Side-chain swaps in a nanobody against a bacterial C_GCAxxG_C_C family protein

Target, a bacterial C_GCAxxG_C_C family protein: MINHEEKAHELFKQGYNCAQSVFAAFCDVTGIDFETAIKLTSGFGAGMGGMRDTCGAVTGMFMVADMLYGYTDPQATAEKAAHYATIRKLAEQFREENQSLMCRDLLAFCKKAQQPMERTDAYYAERPCTRLVMDAARLLDNLIAERGLNK

Starting nanobody, numbered sequentially along its chain: QVQLQESGGGLVQAGGSLRLSCAASGTTSNIPYMGWYRQAPGKEREFVATISRFGSIVYADSVKGRFTISRDNAKNTVYLQMNSLKPEDTAVYYCAVFRRRQSGPPKLEVYWGQGTQVTVSS

Predicted structure:
Amino acid sequence: MINHEEKAHELFKQGYNCAQSVFAAFCDVTGIDFETAIKLTSGFGAGMGGMRDTCGAVTGMFMVADMLYGYTDPQATAEKAAHYATIRKLAEQFREENQSLMCRDLLAFCKKAQQPMERTDAYYAERPCTRLVMDAARLLDNLIAERGLNK
Amino acid sequence: QVQLQESGGGLVQAGGSLRLSCAASGTTSNIPYMGWYRQAPGKEREFVATISRFGSIVYADSVKGRFTISRDNAKNTVYLQMNSLKPEDTAVYYCAVFRRRQSGPPKLEVYWGQGTQVTVSS
Repeated sequence: MINHEEKAHELFKQGYNCAQSVFAAFCDVTGIDFETAIKLTSGFGAGMGGMRDTCGAVTGMFMVADMLYGYTDPQATAEKAAHYATIRKLAEQFREENQSLMCRDLLAFCKKAQQPMERTDAYYAERPCTRLVMDAARLLDNLIAERGLNK
Repeated sequence: QVQLQESGGGLVQAGGSLRLSCAASGTTSNIPYMGWYRQAPGKEREFVATISRFGSIVYADSVKGRFTISRDNAKNTVYLQMNSLKPEDTAVYYCAVFRRRQSGPPKLEVYWGQGTQVTVSS
């Protein structure tokens, strides 16, 4: 049995994208079957379809939070506000640790942090930043622990 | 409804050990997380440790390295092994169970035990 950080890391190493890795690592919590989890998140890799916009680890993290704390009634204004606050909190925690939510920024930071060597698009595709999926999983576990203090 | 039975509290001298356990019964499906929280007199309840069904663990900094959380999924039971106890660990310890809502909007709900007293004397 492995924890959520390790599960997300293993899924990523198996070739699943960042969003798939984070979201499917939490199937035990969300109750979503693995095949559905992988299909649902498939378009959010590489900063959403390869656009290098919002990082897949971040969008995967948000989708887990959606399943645990999300609202469904379009007229439930208070529930919507509370959920958006949860999402913003996760986003700020991730940004504090990783400096950005954007795939393009995070890739640039990973290159600088690891060494000053030539990097190609192929290098990026073959060596995604595994720390990001593990960070997202840890932040989710922390969120769940914190919710035990909200009576 | 989930019902929680805590045990293992008591009086112990500083440096000693205690093992808490908490068994969940009743409607025990969809328990992705279990944990321990504590409340000292005159203070707010604080987080101690949580463990997921996958074994993902979070500890409060104040207990890391001294406390070990574990769970038995077949028995829906969570344990807290408390070693190297200090007087500041004195508190009522509460078992927490996080359960997924079965119907309506998806939500993770928290259920509490009655608490068990842990007293660490110097």

All structures and effects on binding described here are computed, not measured, and may be mistaken.

Round 1. The swap S56P alters a CDR2 serine that rests against target N3 and H4 and hydrogen-bonds to target D141. The variant is expected to be a much weaker binder than the starting design, which remains the baseline. No reliable placement on the target emerges. Proline has no hydroxyl to offer the aspartate and also constrains the backbone, and either could account for the loss.

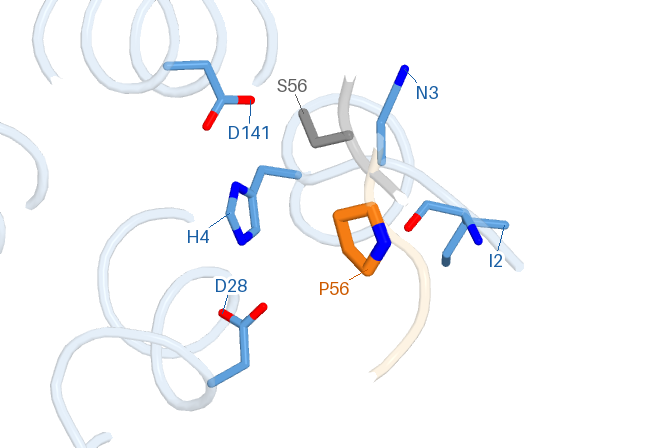
S56P is shown near target N3, H4 and D141, with the old side chain gray, the new one orange and target residues blue. Only one of the repeated predictions is pictured each time, with dashes for its possible hydrogen bonds; the description keeps to bonds found in a majority of the models.

Round 2. V58T and K107I are made together. In the baseline, V58 of CDR2 lies against target D141, while K107 of CDR3 only grazes target M67 and L68. The pair is expected to give a weaker binder and is dropped. Its binding geometry is uncertain. Threonine makes a nonpolar contact residue more polar and isoleucine removes a charge, but their effects cannot be separated.

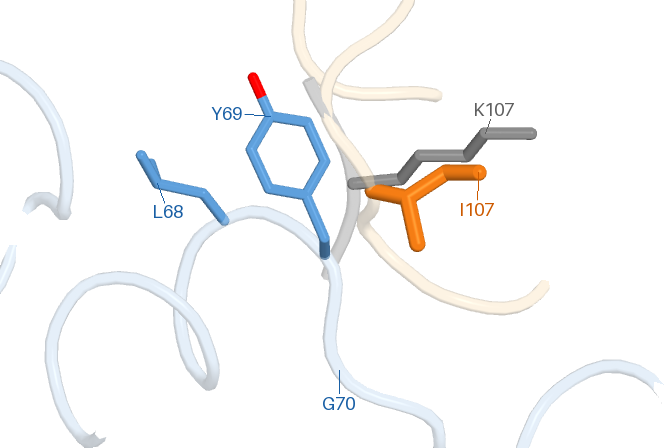
K107I is shown with target L68, Y69 and G70.

Round 3. S56L puts leucine in place of the serine that meets target N3, H4 and D141. A much weaker binder is expected, so the baseline stands. The model finds no convincing arrangement for the complex. Leucine lacks proline's backbone constraint yet also fares badly, which suggests that the serine's small size or its hydroxyl is what matters.

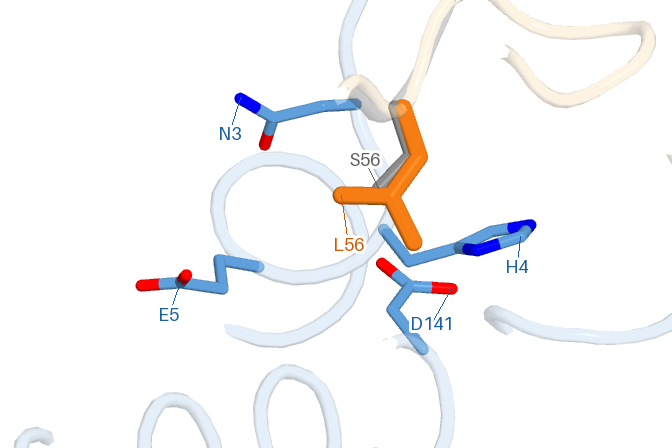
S56L is overlaid on the baseline's pose beside target N3, H4, E5 and D141.

Round 4. L108K changes a CDR3 leucine whose side chain contacts target Y69 and I144 and whose backbone hydrogen-bonds to that of target L68. This design is expected to be a much weaker binder and is set aside. It cannot be positioned with confidence. Lysine could in principle make the same backbone bond, so the likelier cause is a charge brought onto a hydrophobic patch.

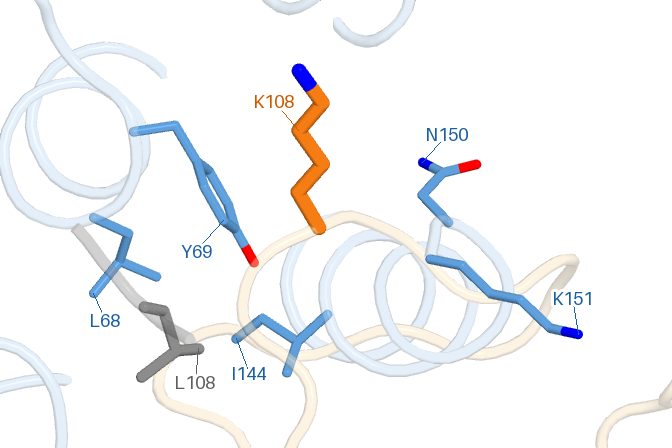
L108K is overlaid on the baseline's pose near target L68, Y69 and I144.

Round 5. S56L is combined with P105Q. The binder's S56 engages target N3, H4 and D141, whereas P105 in CDR3 makes only glancing contact with target T72. The combination is expected to be a much weaker binder, and neither swap is kept. No dependable complex is obtained. S56L alone produces a similar result, so the round says little about glutamine except that it offers no rescue.

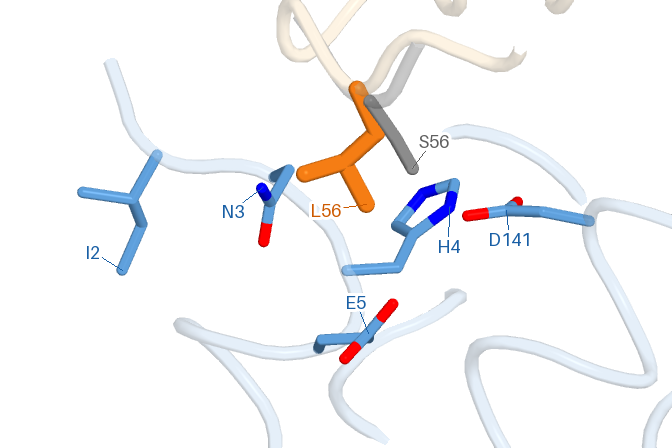
S56L is overlaid on the baseline's pose among target I2, N3, H4 and D141.

Round 6. R53L replaces a CDR2 arginine at the edge of the interface, where it brushes target M1 and D28. The result is expected to be a stronger binder and becomes the baseline. The new leucine has only a faint contact with target D28. The contacts do not explain the gain.

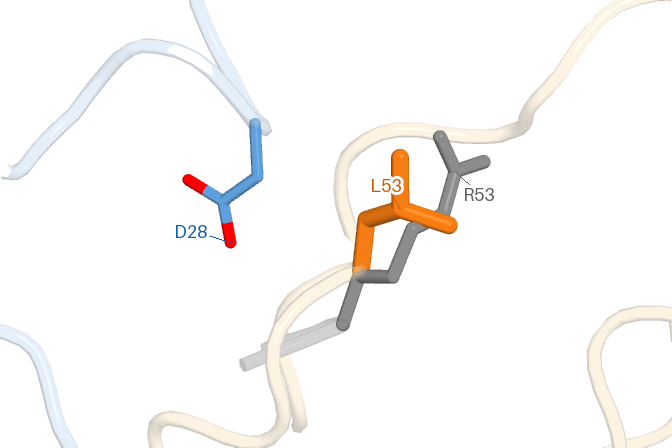
R53L is shown next to target D28.

Round 7. V58Y and R100W introduce aromatic side chains into CDR2 and CDR3. The binder's V58 touches target D141, and its R100 hydrogen-bonds to the backbone of target V29 and leans on target T30. The variant is expected to be a much weaker binder than the baseline and is discarded. Its placement is unresolved. Either ring might crowd the interface, and tryptophan may not reproduce the arginine's hydrogen bond.

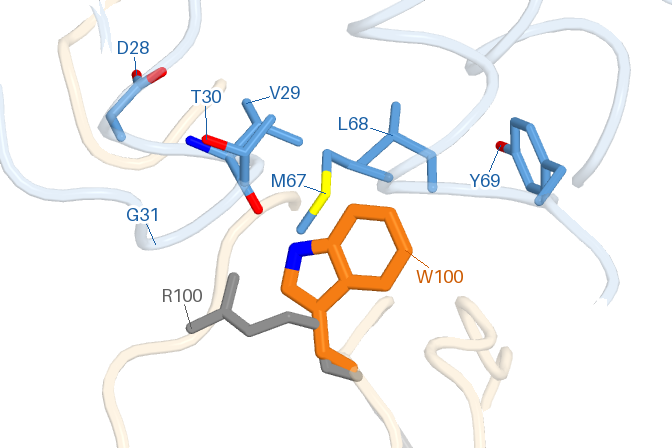
R100W is overlaid on the baseline's pose near target V29, T30, M67 and L68.

Round 8. L53R restores the original arginine, and F54V shrinks its CDR2 neighbor. In the baseline, L53 skims target D28, while F54 rests on that aspartate and hydrogen-bonds to it through the backbone. A stronger binder is expected, and this design becomes the baseline. R53 stays peripheral. V54 contacts target N3, H4 and D28 without the backbone bond, and the binder's V58 now reaches target A145. Because only F54V distinguishes this sequence from the start, the gain over the start belongs to valine, perhaps because a smaller side chain lets the loop settle more easily.

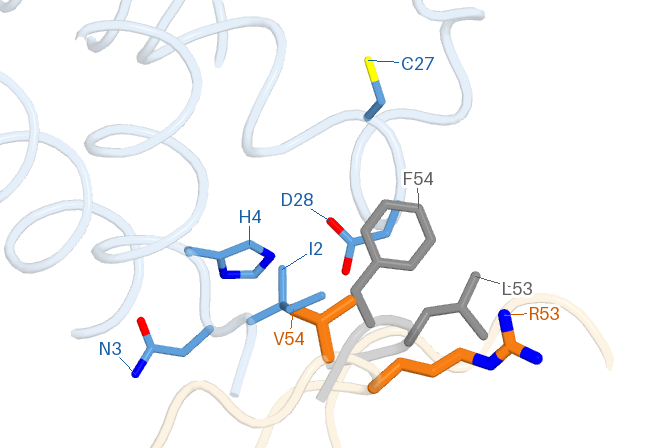
F54V and L53R are shown with target N3, H4 and D28.

Round 9. T50K lengthens and charges a CDR2 residue that sits against target A145. With this swap the nanobody is expected to be a much weaker binder, so threonine stays. The prediction gives no trustworthy binding position. A helical surface that presents an alanine methyl group probably offers neither room for lysine nor a close partner for its charge.

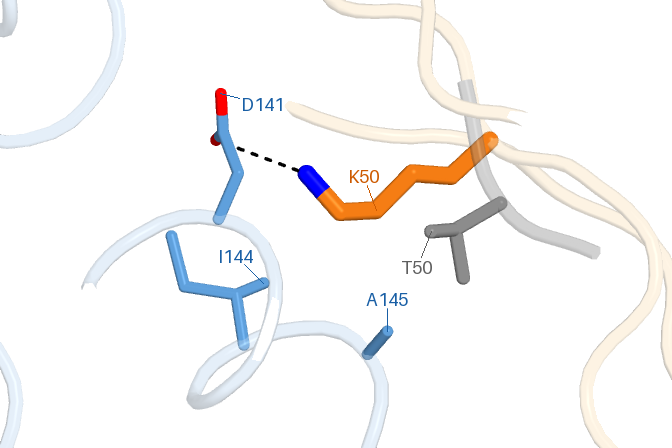
T50K is shown with target D141, I144 and A145.

Round 10. S56L is paired with L108I. The binder's S56 now hydrogen-bonds to target D141 and to both the side chain and backbone of target H4. Its L108 lies against target L68, Y69 and I144, keeping the backbone bond to L68. The design is expected to be a much weaker binder and is not carried forward. No clear binding mode appears. Loss of the serine's hydrogen bonds could suffice, given round 3, so isoleucine at 108 cannot be judged.

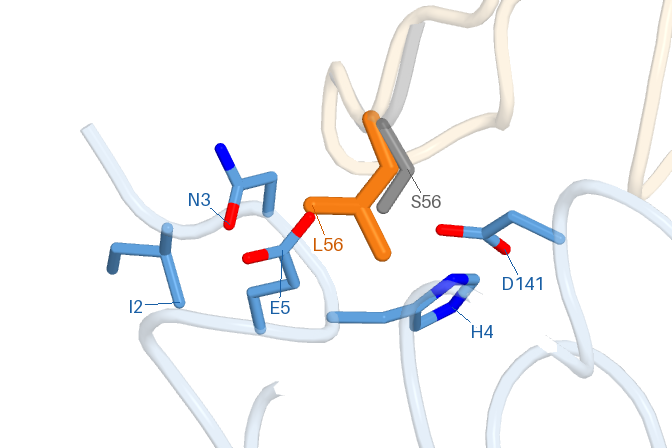
S56L is overlaid on the baseline's pose next to target N3, H4 and D141.

Round 11. P32K and Y33S alter adjacent CDR1 residues. Both originals contact target V29, and Y33 also touches target I144 and hydrogen-bonds to target H4 and D141. Together the swaps are expected to yield a much weaker binder, leaving the baseline unchanged. The complex is too uncertain to interpret. Lysine puts a charge near a nonpolar contact, and serine lacks tyrosine's ring and reach, so either may be responsible.

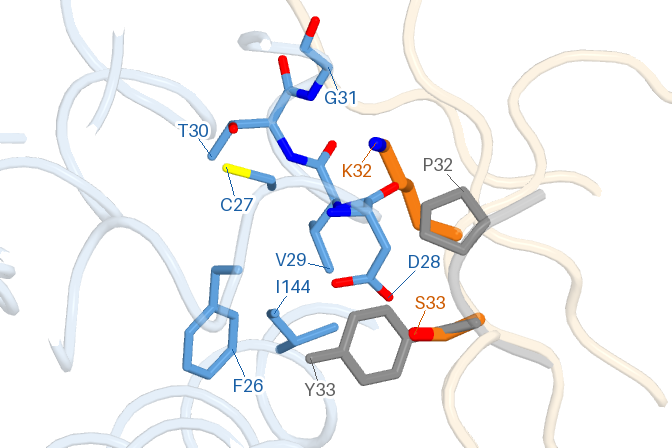
Y33S and P32K are overlaid on the baseline's pose near target D28, V29, T30 and I144.

Round 12. V58N exchanges the binder valine lying against target D141 and A145 for a polar residue of similar size. The expectation is a much weaker binder, and valine is retained. N58 still touches target D141 but no longer reaches A145, and it adds no hydrogen bond. An amide left without a partner plausibly suits this spot less well than a compact nonpolar group, which also fits the paired swaps in rounds 2 and 7.

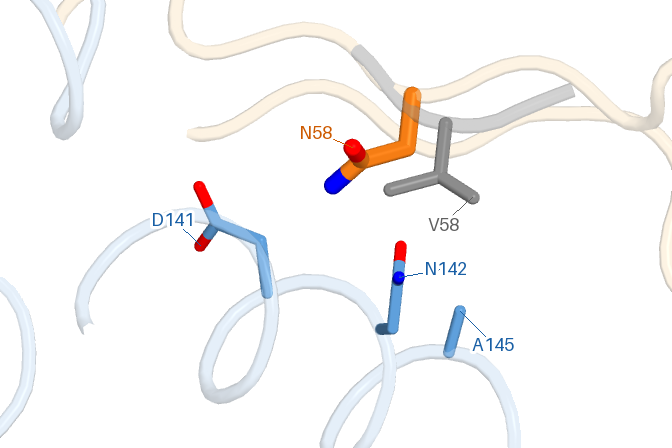
V58N is shown with target D141, N142 and A145.

Round 13. S56N substitutes another polar residue for the binder serine that hydrogen-bonds to target H4 and D141. This variant is expected to be a much weaker binder and is dropped. The model cannot settle on a placement. Since asparagine can form hydrogen bonds, polarity alone seems insufficient. Together with proline and leucine, it points to a site that needs the size and geometry of a short hydroxyl side chain.

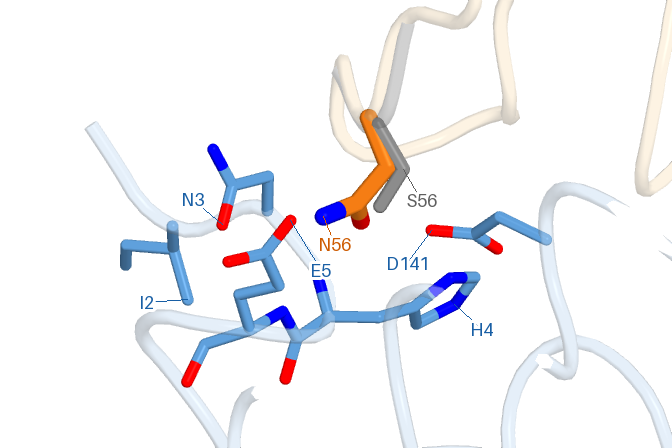
S56N is overlaid on the baseline's pose beside target N3, H4 and D141.

Round 14. V54G and P105R change CDR2 and CDR3 at once. The binder's V54 contacts target N3, H4 and D28, and its P105 rests on target T72. The variant is expected to be a much stronger binder and becomes the baseline. G54 regains the backbone hydrogen bond to target D28, while R105 forms salt bridges with target D73 in a loop and E79 in a helix. Elsewhere on the binder, S52 gains a hydrogen bond to target D28, the I57 backbone bonds to target N3, and F98 meets target R147. The binder's Y33, V58 and L108 lose their links to target H4, A145 and I144, respectively. Glycine may let CDR2 fit more closely and arginine complements an acidic patch, but neither swap is tested alone.

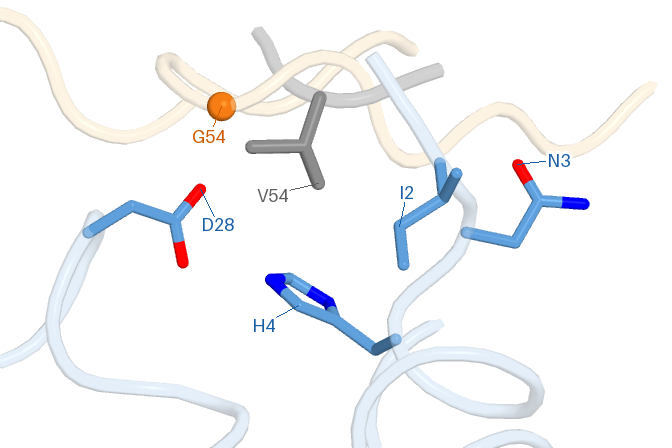
V54G is shown with target I2, N3, H4 and D28.

Round 15. P32I and G55V introduce branched side chains. P32 of CDR1 lies on target V29, and G55 of CDR2 passes lightly by target M1, I2, N3 and D28. A much weaker binder is expected from the pair, which is set aside. No credible complex results. Proline and glycine both have unusual backbone preferences, so either replacement could distort its loop, and valine might also crowd the target's N-terminus.

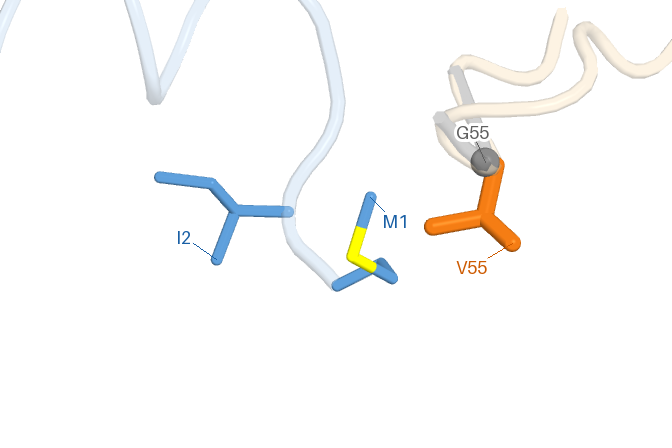
G55V is shown beside target M1 and I2.

Round 16. P32L alone replaces the binder proline that contacts target V29. The design is expected to be a much weaker binder, so proline stays. Leucine keeps the V29 contact, and the binder's R53 gains a hydrogen bond to the backbone of target D28. However, binder I57, F98 and K107 lose their links to target N3, R147 and Y69, respectively. These scattered changes suggest that proline helps set the nanobody's overall seating, a role consistent with rounds 11 and 15.

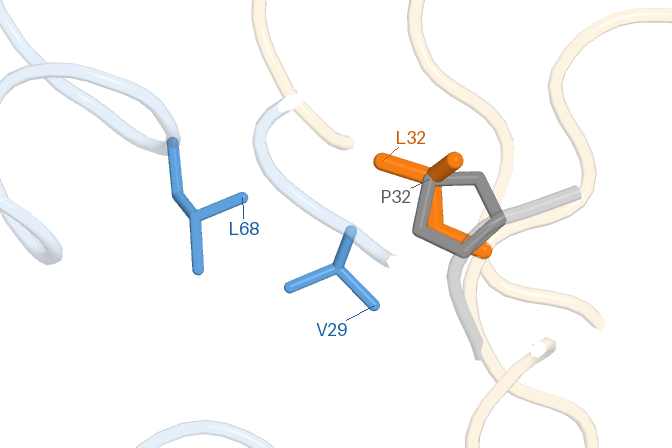
P32L is shown with target V29 and L68.

Round 17. S52L and R105Y are made together. In the baseline, S52 hydrogen-bonds to target D28, and R105 pairs with target D73 and E79. The variant is expected to be a much weaker binder and is not kept. Its position on the target is unreliable. Leucine cannot make the serine's hydrogen bond and tyrosine cannot form salt bridges, so both plausibly cost something, in unknown proportions.

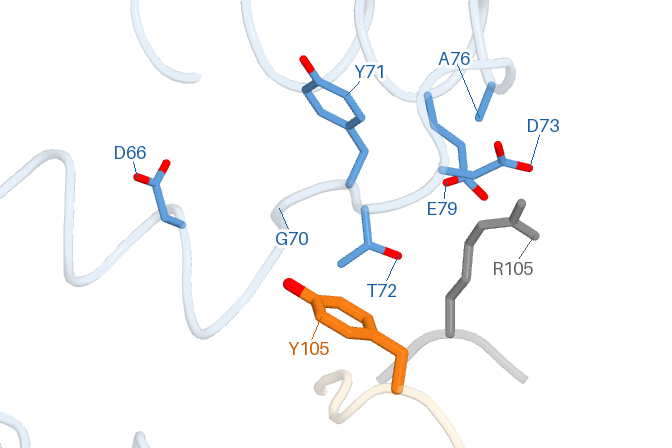
R105Y is shown near target T72, D73, A76 and E79.

Round 18. Y33L replaces the CDR1 tyrosine that lies against target V29 and I144 and hydrogen-bonds to target D141. The nanobody is expected to be a much weaker binder, and the baseline holds. L33 keeps only the V29 contact. The binder's G54 loses its bond to target D28, and its S56 trades bonds to target D141 and the H4 backbone for ones to target K7 and D28. Binder R45 also comes to touch target L149. Tyrosine's reach and hydroxyl therefore appear to keep neighboring CDR2 in register, which hydrophobicity alone does not achieve.

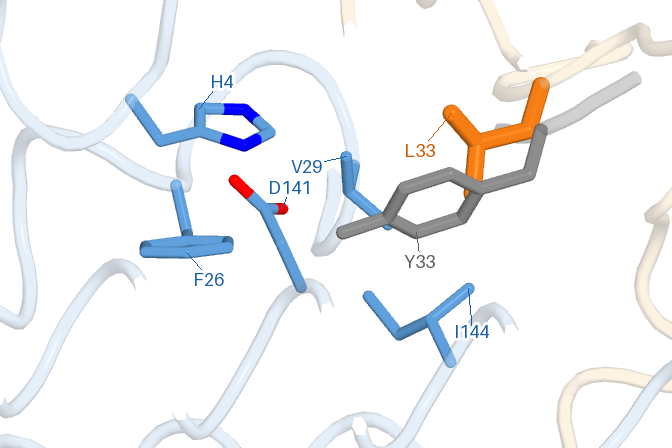
Y33L is shown with target H4, V29, D141 and I144.

The best design overall is that of round 14, which differs from the start by F54G and P105R. It is expected to be a much stronger binder than the start, and its interface is modelled with confidence.

Final nanobody: QVQLQESGGGLVQAGGSLRLSCAASGTTSNIPYMGWYRQAPGKEREFVATISRGGSIVYADSVKGRFTISRDNAKNTVYLQMNSLKPEDTAVYYCAVFRRRQSGRPKLEVYWGQGTQVTVSS

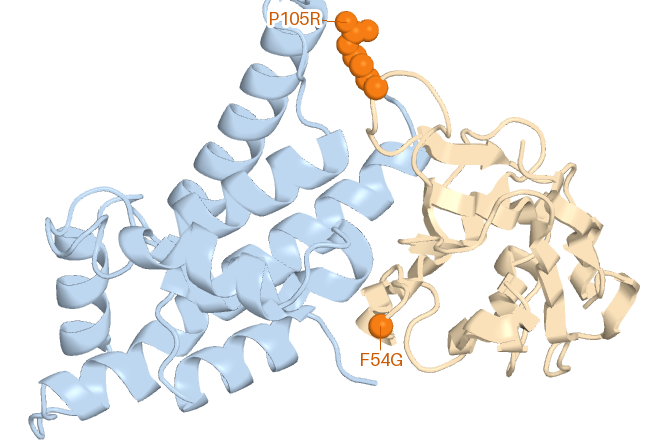
The final complex is shown with the target pale blue, the binder pale orange and the side chains that differ from the start as orange spheres.

The predictions favor a binder that meets target H4, D28 and D141 with precisely placed hydrogen bonds. Serine at binder position 56 and tyrosine at 33 have the clearest support, along with proline at 32 against target V29. They also favor compact, uncharged residues at binder positions 50 and 58, near the target helix bearing D141 and A145, and hydrophobic leucine at 108 against target L68 and Y69.

A small residue at binder position 54 and arginine at 105, facing target D73 and E79, give the best predicted result, although glycine and arginine are supported only as a pair. Binder S52, G55 and R100 are changed only alongside other residues, so the case for keeping them is less direct. Framework residues Y37, F47 and W112, with F98 of CDR3, cover the target's stretch from I144 to L149 but are untested.

The predictions argue against lysine at binder positions 50 or 108, asparagine at 58, leucine at 32 or 33, and every tested replacement of S56. They favor positive charge where the target offers acidic partners, and small residues where CDR2 approaches the target closely.